The target is the large ribosomal subunit protein uL30 from Thermotoga petrophila: MPKKLKIKLVKSPIGYSWDQKDTVKRLGLRKLNQIVVKDDLPQIRGMIRKVRHLVEVEEIEEGGSNA

The starting design is a 79-residue minibinder: HNRYAGLSPGEIFRVAEEEDPELMEDAREFYAEDFREARESGSEAAVERVMRKMANSIREALQRRERRMLRAMRRAANQ

Computed backbone of the complex, before any changes:
């Protein structure tokens, strides 16, 4: 069963390499402190590794509540 | 080497514009939506808060750039 990754942009990509800025955008992180939820997939983990200084990551179980 | 640490947001924006206009443009683009939302809220405090966040991001980036430049200069001097 795929688990989810909760990814929070905790540091601005301003002034980092183009590749790191592009990776943040591809993760869907557009604002400081924004949180996105992604499937735990190898390509997602590779992207996180590239920008690990900019993000906080938590593994989460799929939440069932839709509000 | 701590020349950015005591600077106000306005001073940081001015220094970034002069020293690294591409960095300043990067920062403007990144925070543009935050500023739009803050201005639409009608709250001067919200706008000021976004300015402080942007200034902190720029300050950190300028400090990193300075450290990188010093390392490159040291490497070139040791040829």
């Amino acid at each position: 069963m795929p688990k989810k990754l909760k990814i929070k942009l905790v540091k601005s990509p301003i002034g980092y390499s183009w590749d790191q800025k592009d990776t943040v955008k591809r993760l869907g992180l557009r604002k400081l402190n924004q949180i996105v939820v992604k499937d735990d997939l190898p390509q997602i983990r590779g992207m996180i590794r590239k920008v690990r200084h900019l993000v906080e990551v938590e593994e989460i179980e799929e939440g069932g509540s839709n509000a | 080497h701590n020349r950015y640490a005591g600077l106000s947001p306005g001073e940081i924006f001015r220094v970034a514009e002069e020293e690294d206009p591409e960095l300043m443009e990067d920062a403007r683009e990144f925070y543009a939506e935050d500023f739009r939302e803050a201005r639409e809220s009608g709250s001067e405090a919200a706008v000021e808060r976004v300015m402080r966040k942007m200034a902190n991001s720029i300050r950190e980036a300028l400090q990193r750039r300075e450290r990188r430049m010093l390392r490159a200069m040291r490497r070139a001097a040791n040829q």

The site consists mostly of loops. The target's hydrophobic Ile14 and Leu32 lie among the positively charged Lys11, Lys21, Arg30 and Lys31, and the binder meets them with its second and third helices. Every structure and outcome here comes from computation, and nothing was measured.

What does Asp26→Glu + Ser57→Glu + Arg65→Lys do to the starting design? Asp26, on helix 2, touches the target's Ile14, hydrogen-bonds to Gly15's backbone and salt-bridges Lys21. On helix 3, Ser57 grazes target Ser12 and Ile14, while Arg65 has no steady partner. Predicted affinity falls sharply, so the start remains the current lead. Glu26 keeps only Lys21, which may contribute, though no single change can be blamed.

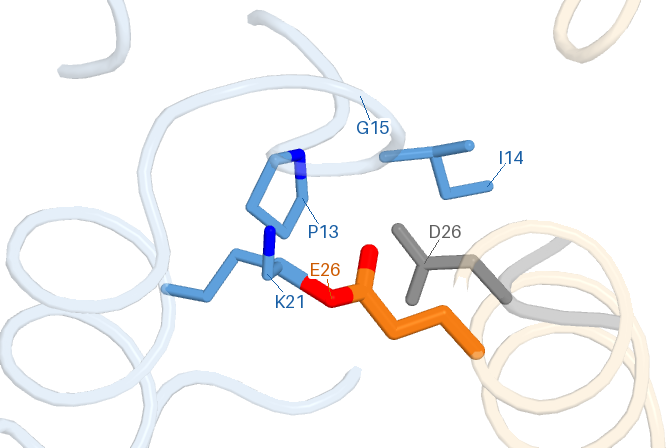
Asp26→Glu near target Ile14, Gly15 and Lys21, with the old side chain gray, the new one orange and target residues blue. Only one of the repeated predictions is pictured each time, with dashes for its possible hydrogen bonds; some don't hold up in repeat predictions, and the text doesn't count them.

How about Arg64→Glu? This helix 3 arginine hydrogen-bonds to the target's Tyr16 and Ile14 backbone, rests against Tyr16 and sits near the like-charged Lys11. The change is predicted to be harmless but is not kept. Glu64 only brushes Tyr16, so relief from charge repulsion may offset the lost hydrogen bonds.

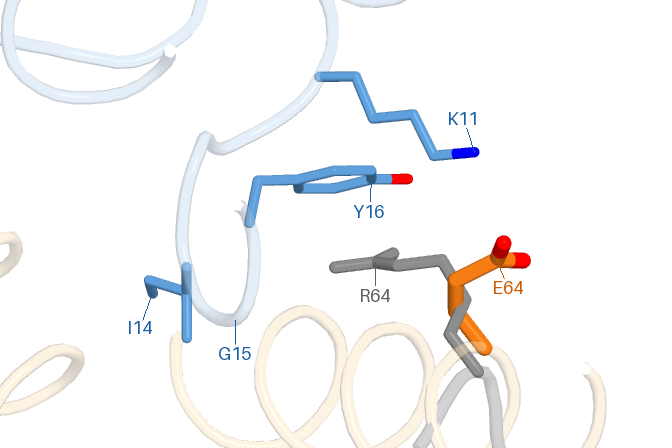
Arg64→Glu beside target Lys11, Ile14 and Tyr16.

What if Arg64→Tyr puts a ring in that same spot beside the target's Tyr16? Predicted affinity holds about level, and the current lead stands. Tyr64 leans on Tyr16 without arginine's hydrogen bonds, suggesting that those bonds bring little net benefit.

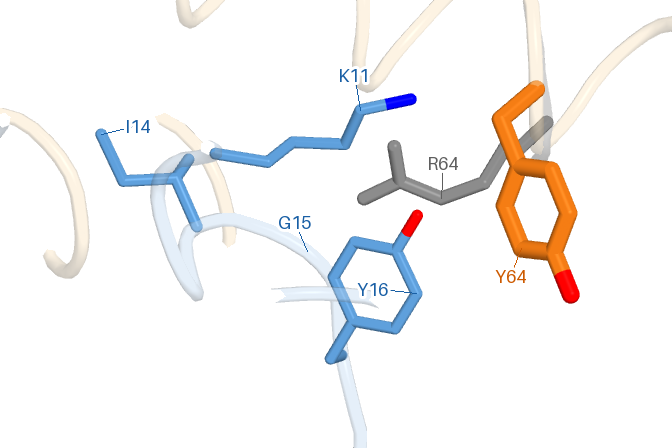
Arg64→Tyr with target Lys11, Ile14 and Tyr16.

How does Asp26→Glu + Lys53→Met + Gln63→Glu fare? Asp26 engages target Ile14, Gly15 and Lys21, whereas Lys53 and Gln63, on helix 3, make no lasting contact. The combination is predicted to be helpful and becomes the current lead. This time Glu26 preserves aspartate's contacts, and Met53 reaches the target's Leu32, while Glu63 stays unengaged. The new hydrophobic contact is a plausible cause, though it is not tested alone.

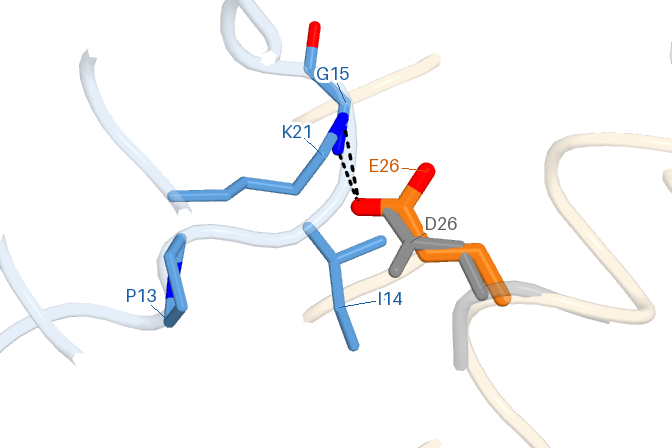
Asp26→Glu against target Ile14, Gly15 and Lys21.

What follows from Glu26→Gln + Met53→Tyr + Arg64→Gln? The outgoing residues meet target Lys21, Leu32 and Tyr16, respectively. Predicted affinity barely moves, and the current lead is retained. The binder shifts: Gln26 hydrogen-bonds to target Lys21 and Gly15, Tyr53 lies against Lys31, and Gln64 skims Lys11 and Tyr16. The binder's Phe30 leaves target Arg30 and Lys31 for Lys21, Val24 and Lys25, perhaps trading one adequate fit for another.

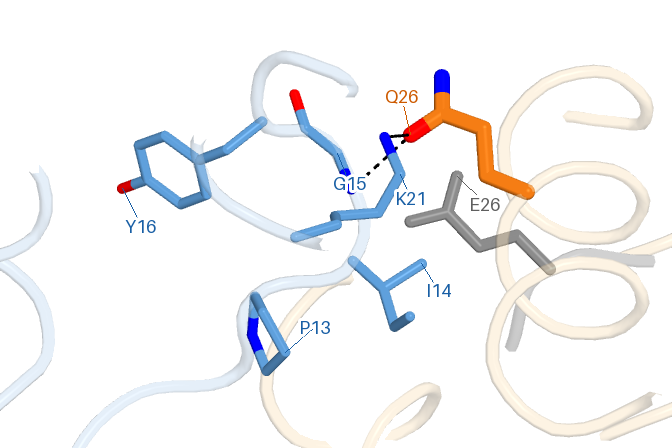
Glu26→Gln near target Ile14, Gly15 and Lys21.

Does the extra length of Asp34→Glu matter? In the current lead, Asp34 on helix 2 scarcely reaches the target's Lys31. The change is predicted to be harmless, and it is left behind. Glu34 settles against Lys31 without forming a salt bridge, apparently adding little.

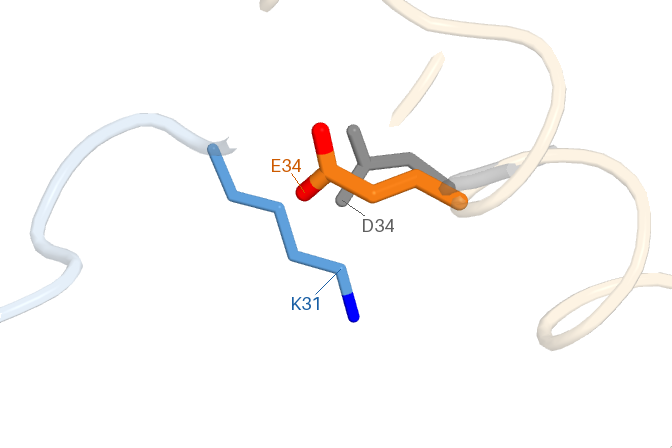
Asp34→Glu next to target Lys31.

And the charge-preserving Glu33→Asp + Glu37→Asp + Arg64→Lys? On helix 2, Glu33 salt-bridges target Arg30 and Lys31, and Glu37 pairs with Lys31. Arg64 hydrogen-bonds to target Ile14 and Tyr16. Predicted affinity falls, and the design is dropped. Asp33 loses Lys31, although binder Asp37 and Asp34 pair with it, and Lys64 touches Tyr16 without hydrogen bonds. Since Arg64 was replaceable earlier, the shorter acids are the likelier cause.

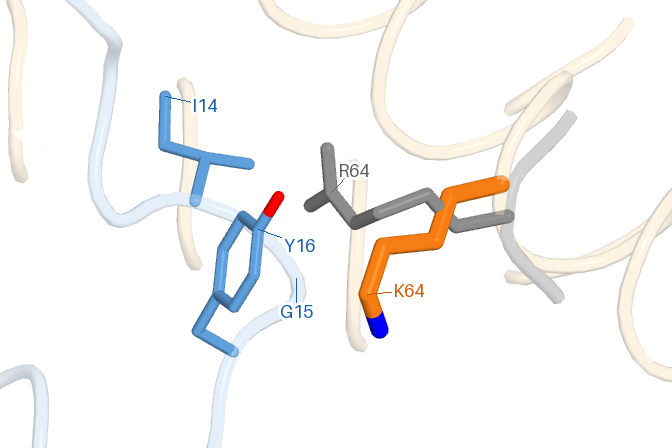
Arg64→Lys beside target Ile14, Gly15 and Tyr16.

What happens with Glu26→Ser + Phe30→Gln + Ala61→Val? Glu26 pairs with target Lys21, Phe30 on helix 2 nestles among target Pro13, Ile14, Arg30 and Lys31, and Ala61 on helix 3 touches Ile14. The set is predicted to be very harmful and is discarded. The binder can no longer be placed reliably. Losing the central ring, shortening residue 26 or crowding Ile14 could each be responsible.

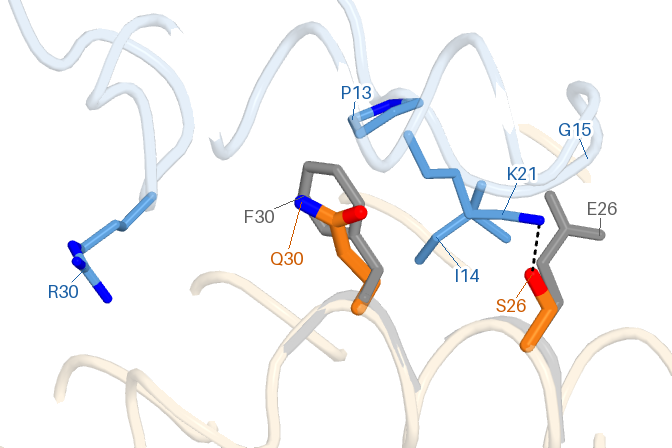
Phe30→Gln + Glu26→Ser, with the old binder overlaid on the new pose, near target Ile14, Lys21 and Arg30.

Where does Glu37→Gln + Ser57→Phe + Arg64→Phe take the design? Glu37 salt-bridges target Lys31, Ser57 lightly contacts Ser12 and Ile14, and Arg64 bonds to Ile14 and Tyr16. Predicted affinity falls steeply, leaving the current lead in place. With no trustworthy arrangement to inspect, a lost charge pair and excess bulk at position 57 are only guesses.

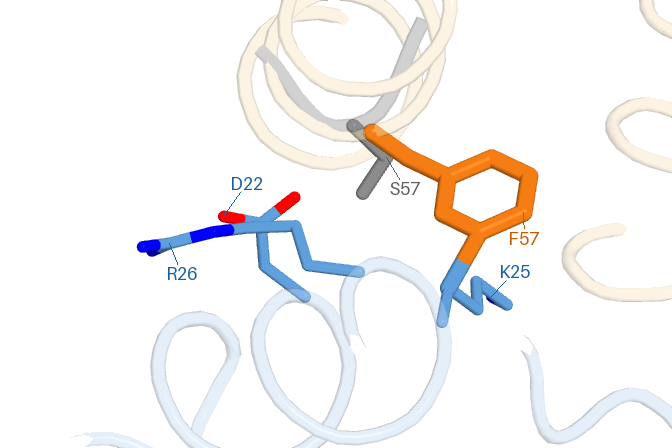
Ser57→Phe, with the old binder overlaid on the new pose, and target Asp22, Lys25 and Arg26.

What about Glu33→Trp + Ser57→Ala + Arg64→Trp? Glu33 pairs with target Arg30 and Lys31, while Ser57 and Arg64 face the target loop running from Ser12 to Tyr16. This design is predicted to be strongly harmful and is set aside. Its placement is too uncertain to read contacts from, but a bulky ring at position 33 would forfeit the salt bridges there.

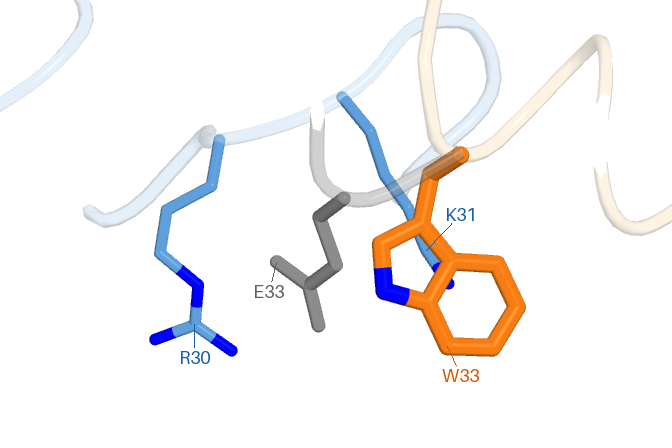
Glu33→Trp with target Arg30 and Lys31.

How does the binder respond to Tyr31→Phe + Asp34→Ser + Ala76→Gly? Tyr31, on helix 2, rests on target Ile14, Asp34 grazes Lys31, and Ala76, late in helix 3, has no steady contact. Predicted affinity rises slightly, making this the current lead. Phe31 meets target Leu32, Ser34 stays marginal, and binder Phe30 regains target Leu9 as Ala27 eases off Ile14. A ring without its hydroxyl may suit this hydrophobic patch, but the credit cannot be divided.

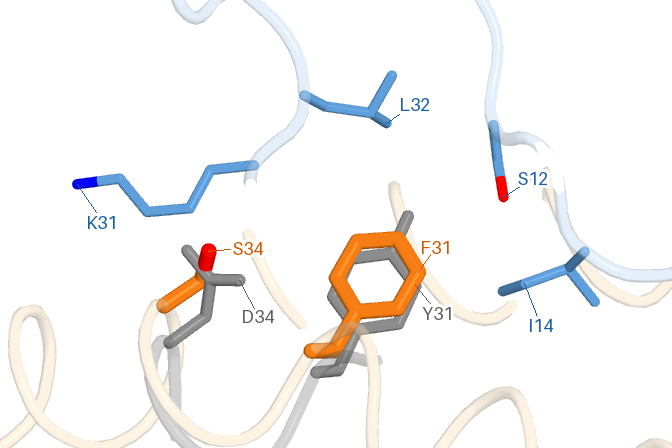
Tyr31→Phe + Asp34→Ser near target Ile14, Lys31 and Leu32.

What does Ser57→Glu do on its own? The serine now just brushes target Ser12, Ile14 and Leu32. The change is predicted to be slightly helpful and joins the current lead. Glu57 hydrogen-bonds to Ser12's side chain and backbone and lies against Leu32, probably thanks to its longer reach. It made no such bonds in the first altered design, so its value seems to depend on its surroundings.

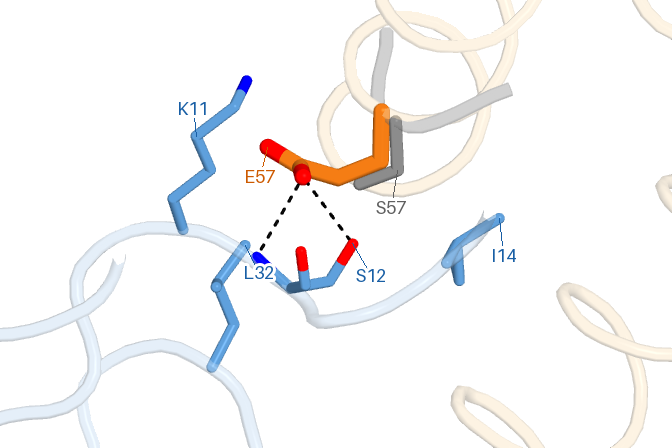
Ser57→Glu among target Lys11, Ser12, Ile14 and Leu32.

What comes of Ala27→Val + Ser34→Gln + Met53→Asp? On helix 2, Ala27 and Ser34 barely reach target Ile14 and Lys31, respectively, while Met53 sits against Leu32. Predicted affinity falls a long way, and none of the changes is kept. Each new residue contacts that same partner, but binder Leu23 loses Ile14, and Glu57 loses its bond to Ser12's backbone. A charge against Leu32 may be costly, or valine may displace its neighbours.

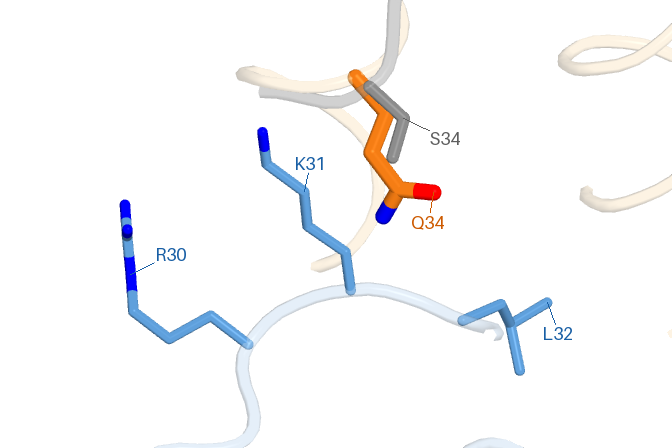
Ser34→Gln beside target Arg30, Lys31 and Leu32.

How does Ala27→Tyr + Glu33→Asp + Glu57→Tyr turn out? Ala27 skims target Ile14, Glu33 salt-bridges Arg30, and Glu57 hydrogen-bonds to Ser12. Together they are predicted to be very harmful, so the current lead stays. No dependable binding geometry emerges. The tyrosines may overcrowd the interface, and the shorter acid may add to the cost.

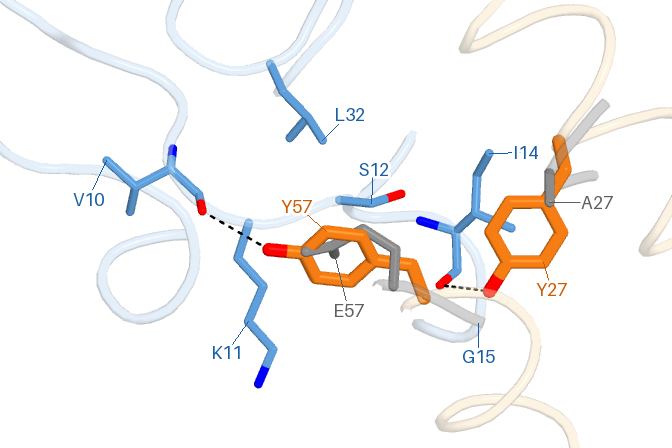
Glu57→Tyr + Ala27→Tyr with target Ser12, Ile14 and Leu32.

The best design overall carries Asp26→Glu + Tyr31→Phe + Asp34→Ser + Lys53→Met + Ser57→Glu + Gln63→Glu + Ala76→Gly, and its predicted affinity is far above the start's: HNRYAGLSPGEIFRVAEEEDPELMEEAREFFAESFREARESGSEAAVERVMRMMANEIREALERRERRMLRAMRRGANQ

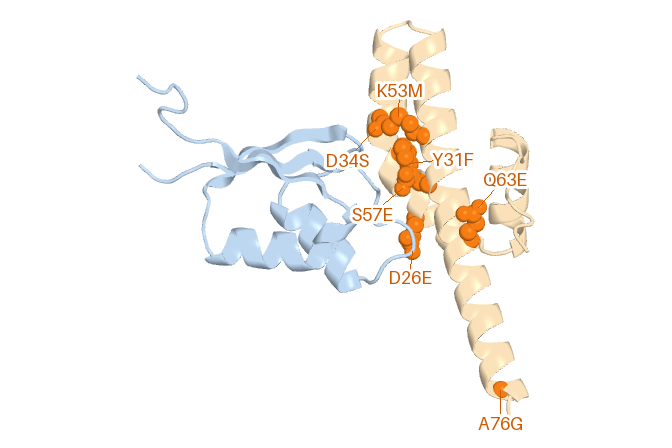
The final complex, with the target pale blue, the binder pale orange and side chains that differ from the start as orange spheres.

Against this target, the predictions favor a hydrophobic centre. The binder's Leu23, Phe30, Phe31 and Ala61 gather around target Ile14, with Phe30 spanning both loops, while Phe31 and Met53 cover Leu32.

Around that centre, they favor acids with reach. Binder Glu26, Glu33, Glu37 and Glu60 pair with target Lys21, Arg30, Lys31 and Lys11, respectively, and Glu57 hydrogen-bonds to Ser12. Binder positions 34 and 64 accept several kinds of side chain.

The predictions disfavor designs with shorter acids at 33 and 37, a polar residue at 30, an acid at 53, added bulk at 27 or 61, or large rings at 33 or 57. Each of these appeared only alongside other changes, so treat them as cautions rather than individual verdicts.